Researcher: The target is a flavin reductase from Micrococcaceae: MTTQITDESLLKDALSQFPAGVVALSATVQDERQVLVASSFSVGISHEPPLVLFSVQKSSSTWPKIKDAPFIGVSVMGEDHHPVCRQLASRDKAKRFNGVETVSGERNDLYISGSPLWLTCSIHREIDAGDHILILLQVEDFRSHSVHKPLVLHRSTFGRLDPL

The starting design is an 80-residue minibinder: GPSPEERADRRRVRRRIAALVRSDAEFRAKYEAARRKSRRKGDTPDQLLDRLMDALMDFLYPDMQNFFFTPMAALRLLAQ

How does it sit?

Modeller: All structures and outcomes here are computed rather than measured, with each binding change reflecting how a structure prediction model rates that variant's interface. The binder's loop after helix 3 makes most of the contacts. Its Asp63 forms a salt bridge with target Arg96, its Gln65 pairs backbones with target Val37 and Ser39, and its Phe67 rests against target Val22, Leu153 and Phe158.

Researcher: The first trial changes binder leucine 60 to aspartate and tyrosine 61 to phenylalanine. The leucine shares a backbone hydrogen bond with target Arg91, and the tyrosine lies against target Arg86, Ala89 and Ser90.

Modeller: Predicted binding is about the same, so the starting design remains the incumbent. Those contacts persist, probably because they need neither the leucine side chain nor the tyrosine hydroxyl.

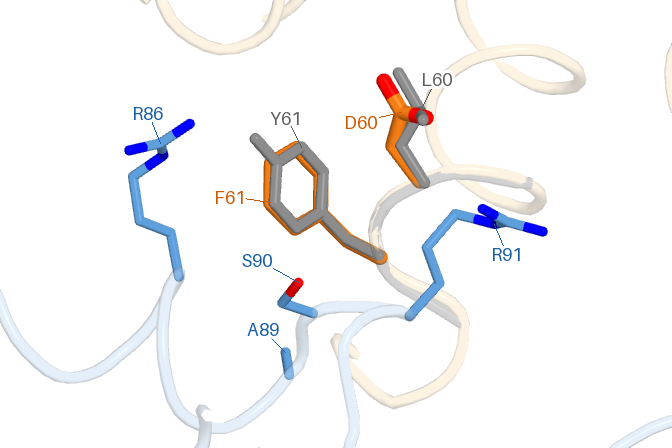
Binder leucine 60 to aspartate and tyrosine 61 to phenylalanine, old side chains gray and new orange, with target Arg86, Ala89, Ser90 and Arg91 in blue. Throughout, dashed lines are the polar contacts of just the one model drawn; the description keeps to bonds found in a majority of the models.

Researcher: What about phenylalanine 59 to asparagine with aspartate 63 to leucine? The phenylalanine grazes target Arg91, while the aspartate bonds to target Thr62 and Arg96.

Modeller: Predicted affinity falls sharply, and the binder cannot be placed reliably. Losing the aspartate's polar bonds is a plausible cause, though either mutation could contribute.

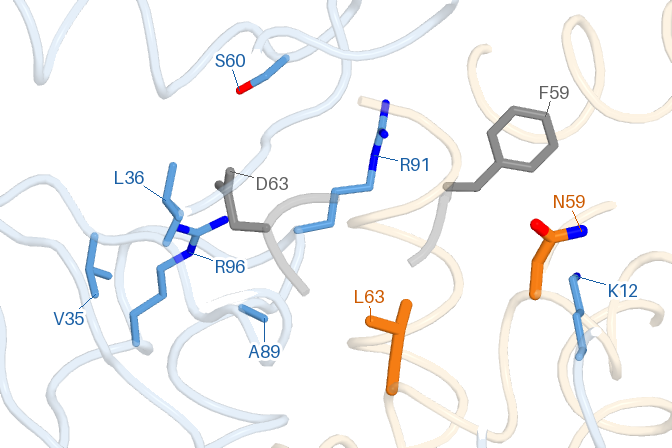
Binder phenylalanine 59 to asparagine and aspartate 63 to leucine, overlaid on the incumbent's pose near target Arg91 and Arg96.

Researcher: And asparagine 66 to glycine with phenylalanine 68 to glutamine? The asparagine hydrogen-bonds to target Ser39, Ser40, Ser55 and His132, and the phenylalanine touches target Leu15.

Modeller: The modelled interaction gets stronger, making this the incumbent. Binder Gly66 keeps only the backbone bond to target Ser39, while binder Gln68 touches target Ser16 as well as Leu15. Glycine may relax the loop, or glutamine may suit this partly polar patch.

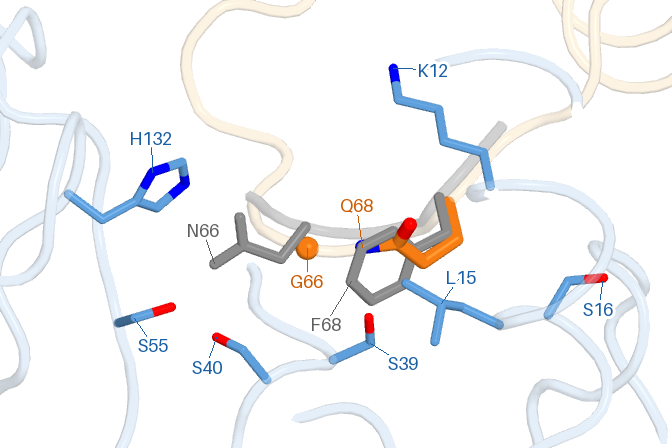
Binder asparagine 66 to glycine and phenylalanine 68 to glutamine, with target Leu15, Ser16, Ser39 and His132.

Researcher: Next come aspartate 58 to leucine and proline 62 to histidine. The aspartate brushes target Gln57, and the proline leans on target Arg91.

Modeller: The predicted effect is strongly negative. Both replacements keep similar contacts, but binder Leu77 loses its backbone bond to target Arg86. That hardly explains the size of the drop; proline's rigidity may help shape the loop.

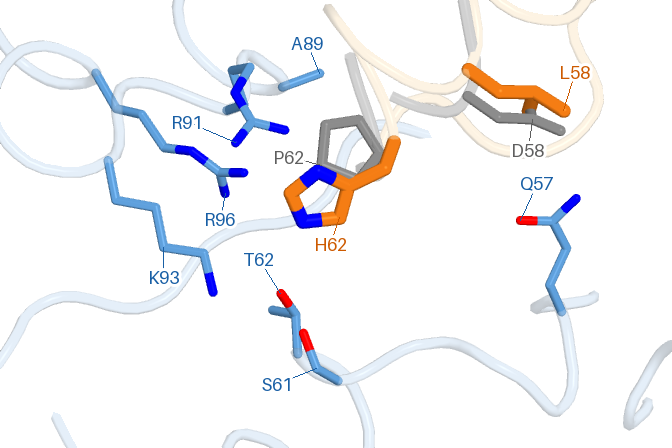
Binder aspartate 58 to leucine and proline 62 to histidine, with target Gln57 and Arg91.

Researcher: How about glutamate 26 to arginine, leucine 60 to phenylalanine and tyrosine 61 to arginine? Target Arg91 forms a salt bridge with the glutamate and a backbone bond with the leucine. The tyrosine touches target Arg86 and Ser90.

Modeller: Predicted binding is weaker. Despite some added contacts, the new arginines sit near target Arg91 and Arg86, and binder Asp24 also loses its salt bridge to Arg91. Charge repulsion is the likely cost.

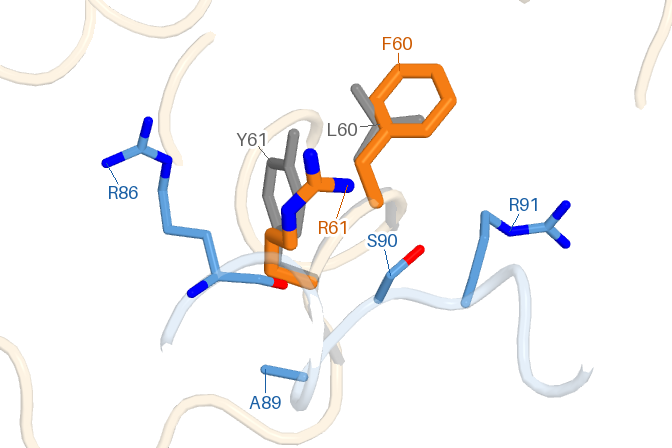
Binder leucine 60 to phenylalanine and tyrosine 61 to arginine, with target Arg86 and Arg91.

Researcher: Take aspartate 58 to tyrosine, aspartate 63 to isoleucine and glutamine 65 to phenylalanine. The originals respectively skim target Gln57, bridge to target Arg96, and hydrogen-bond to target Val37, Ser39 and Gln57.

Modeller: This variant is much less likely to bind, by the model, and has no dependable pose. Hydrophobic side chains probably cannot replace the loop's polar bonds.

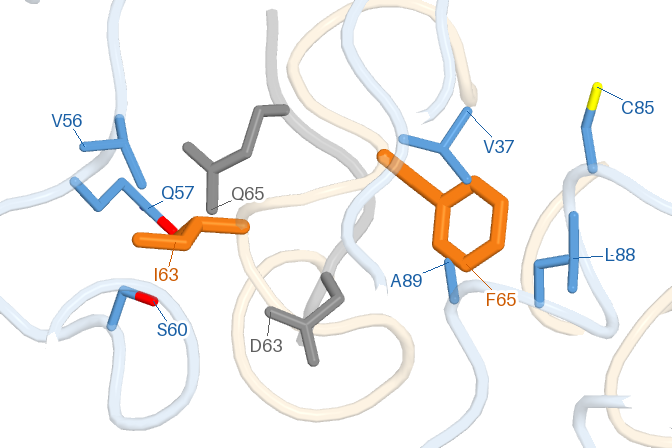
Binder aspartate 63 to isoleucine and glutamine 65 to phenylalanine, overlaid on the incumbent's pose near target Val37, Gln57 and Ala89.

Researcher: What of proline 62 to tyrosine, aspartate 63 to glutamine and phenylalanine 67 to asparagine? These meet the target at Arg91, Arg96 and the hydrophobic patch around Phe158, respectively.

Modeller: The modelled interaction gets far weaker, leaving the binder's position uncertain. Loop rigidity, charge pairing and hydrophobic contact may all suffer.

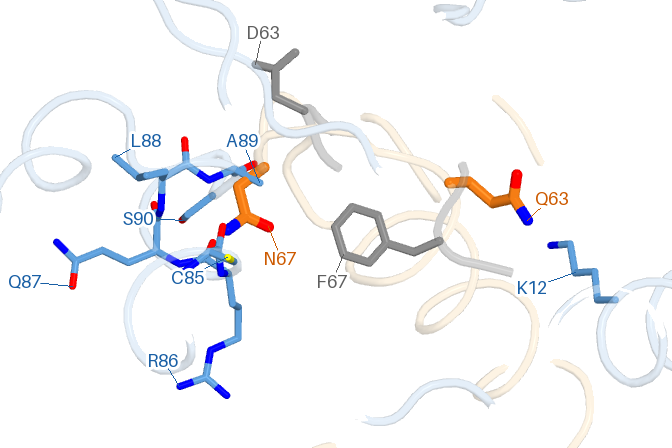
Binder aspartate 63 to glutamine and phenylalanine 67 to asparagine, overlaid on the incumbent's pose near target Arg86 and Ala89.

Researcher: And phenylalanine 59 to glutamine, proline 62 to tryptophan and phenylalanine 67 to tyrosine? The first two rest on target Arg91, the third on that hydrophobic patch.

Modeller: Predicted affinity falls steeply, and no trustworthy pose emerges. Tryptophan might distort the loop, or the hydroxyl might fit the patch poorly.

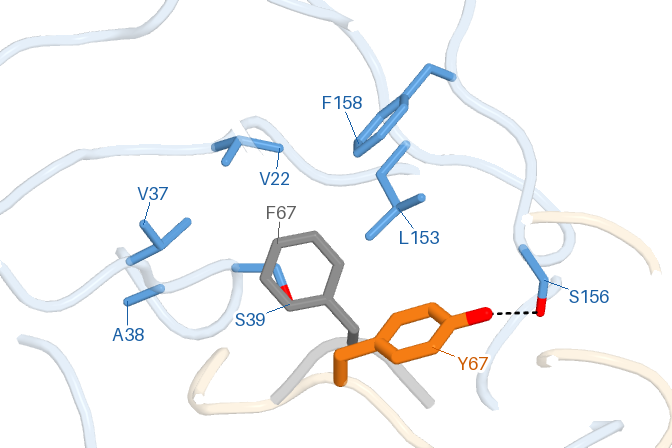
Binder phenylalanine 67 to tyrosine, with target Val22, Leu153 and Phe158.

Researcher: Now glutamine 65 to arginine and glutamine 68 to arginine. The former pairs with target Val37 and Ser39, and the latter touches target Leu15 and Ser16.

Modeller: The predicted effect is negative. Binder Arg65 gains a bond to target Ser59 but loses the backbone pairing, and binder Arg68 loses target Ser16. Binder Gly66 also releases target Ser39, suggesting a displaced loop.

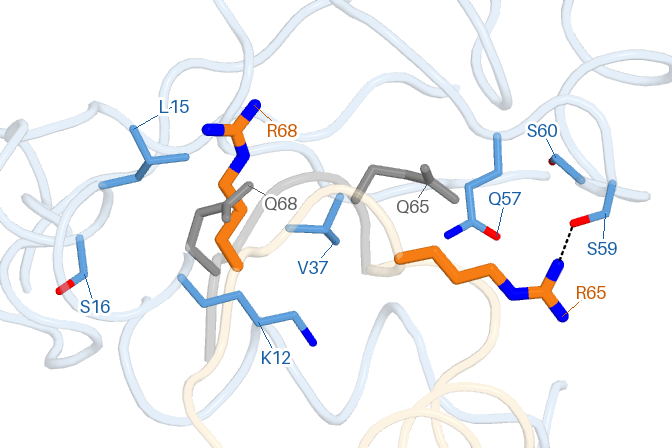
Binder glutamine 65 to arginine and glutamine 68 to arginine, with target Leu15, Val37, Gln57 and Ser59.

Researcher: In helix 3, what do aspartate 50 to asparagine and aspartate 58 to glutamate do? The first has no consistent contact, and the second just reaches target Gln57.

Modeller: Predicted affinity rises, and both join the incumbent. Binder Asn50 hydrogen-bonds to target Ser9, while binder Glu58 stays peripheral. Binder Lys37 and Arg51 gain salt bridges to target Glu8, though some contacts elsewhere lapse. Removing a negative charge may ease the approach to this acidic stretch.

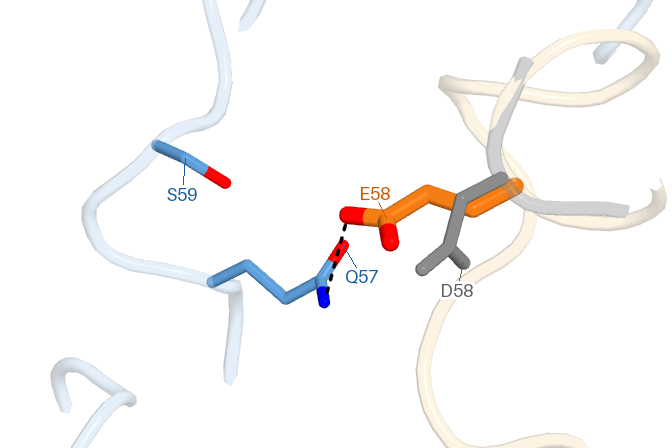
Binder aspartate 58 to glutamate, with target Gln57 and Ser59.

Researcher: Consider leucine 60 to arginine, aspartate 63 to tyrosine and glutamine 65 to valine. Their current target partners include Arg91, Arg96 and Val37, respectively.

Modeller: Predicted binding is much weaker. The backbone pairing survives, but binder Tyr63 lacks the bonds to target Thr62 and Arg96, which suggests that packing cannot substitute for them.

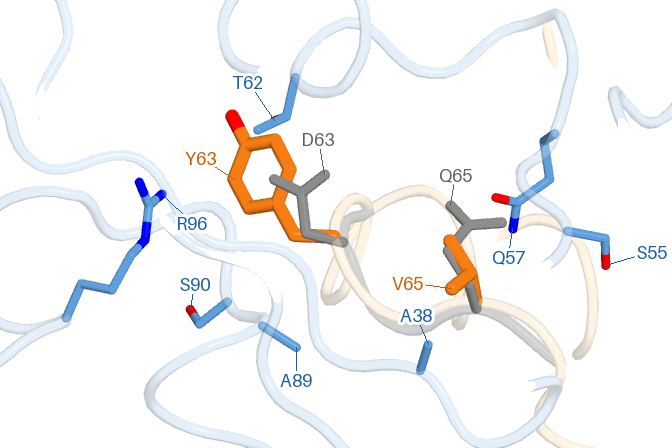
Binder aspartate 63 to tyrosine and glutamine 65 to valine, with target Gln57, Thr62 and Arg96.

Researcher: What about glutamine 65 to valine, phenylalanine 67 to tryptophan and phenylalanine 69 to serine? The first pairs with the target backbone, the second covers the hydrophobic patch, and the third grazes target Lys12 and Ser156.

Modeller: The predicted effect is roughly neutral, so the incumbent stays. Binder Val65 preserves the pairing, Ser69 remains marginal, and Trp67 finds no stable contact. The contacts do not explain why losing the patch costs so little.

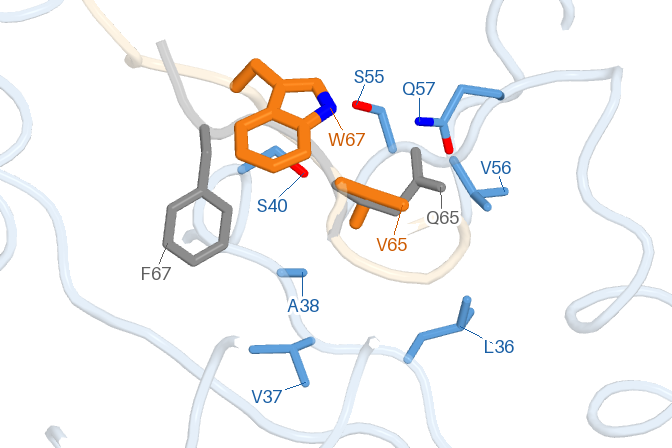
Binder glutamine 65 to valine and phenylalanine 67 to tryptophan, with target Val37, Ala38 and Val56.

Researcher: And lysine 37 to histidine with aspartate 63 to leucine? The originals form salt bridges with target Glu8 and Arg96.

Modeller: By the model, this variant is less likely to bind. Binder Leu63 keeps its backbone bonds and adds contact with target Val35, but both salt bridges disappear, probably outweighing that gain.

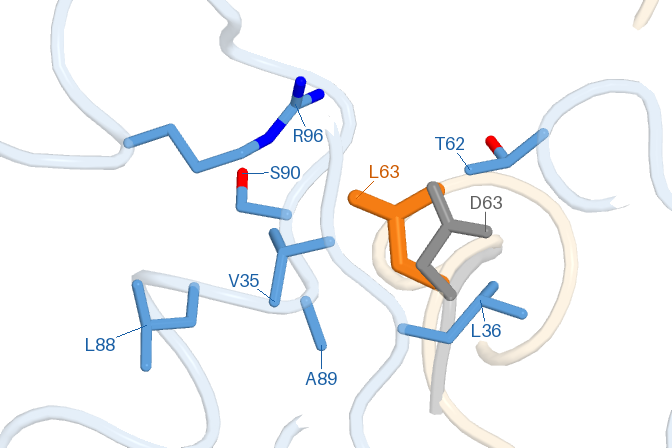
Binder aspartate 63 to leucine, with target Val35, Thr62 and Arg96.

Researcher: At those same salt bridges, how about lysine 37 to asparagine and aspartate 63 to glutamine?

Modeller: There is a large fall in predicted affinity. Binder Asn37 loses touch with the target, while binder Gln63 hydrogen-bonds to target Thr62 and Val35. Neutral hydrogen bonds apparently cannot replace the charge pairs.

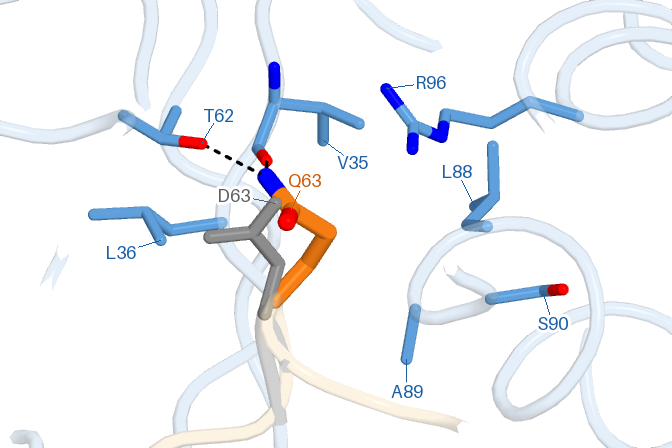
Binder aspartate 63 to glutamine, with target Val35, Thr62 and Arg96.

Researcher: What happens with phenylalanine 59 to tyrosine, phenylalanine 69 to methionine and threonine 70 to serine? The first contacts target Arg91, the second skims target Lys12 and Ser156, and the third meets target Asp13 and Ser156.

Modeller: Predicted binding is stronger, and all three are kept. Binder Tyr59 adds a hydrogen bond to target Arg91, Met69 and Ser70 retain their predecessors' contacts, and binder Asn50 settles against target Ser9. The new hydroxyl plausibly helps, though its effect is not isolated.

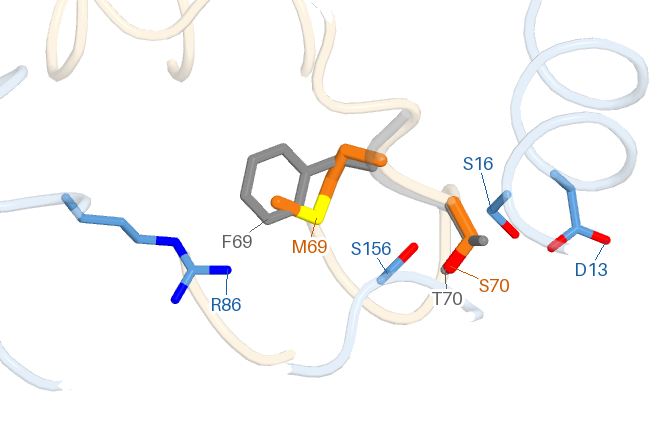
Binder phenylalanine 69 to methionine and threonine 70 to serine, with target Asp13 and Ser156.

Researcher: Which design is best overall?

Modeller: This incumbent, which has a confidently modelled interface and far stronger predicted binding than the start: GPSPEERADRRRVRRRIAALVRSDAEFRAKYEAARRKSRRKGDTPDQLLNRLMDALMEYLYPDMQGFQMSPMAALRLLAQ

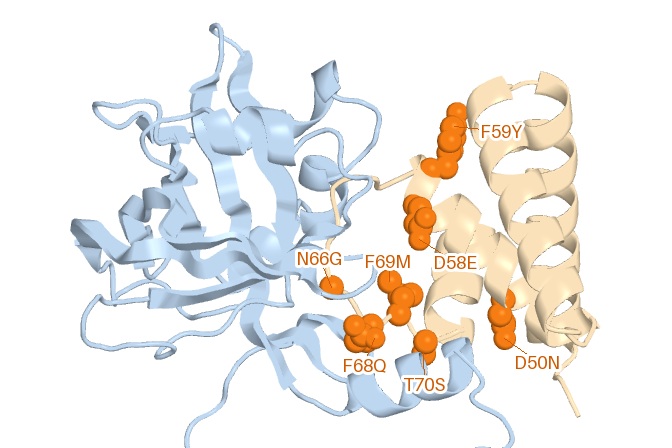
The final complex, target pale blue and binder pale orange, with side chains that differ from the start as orange spheres.

Researcher: So what does this target want?

Modeller: Mutations came in groups, so individual preferences are inferences. The predictions most consistently favor aspartate at binder position 63, facing target Thr62 and Arg96. Around it, they favor proline at 62, a residue at 65 that preserves backbone pairing, such as glutamine or valine, and glycine at 66 together with glutamine at 68. Phenylalanine at 67 covers the hydrophobic patch, although one variant holds level without it.

In the binder's helices, they favor neutral asparagine at 50, positive side chains at 37 and 51 facing target Glu8, and glutamate at 26 and tyrosine at 59 facing target Arg91. They disfavor positive charge near target Arg86 and Arg91, bulky replacements for the proline, and disruption of the loop's backbone pairing.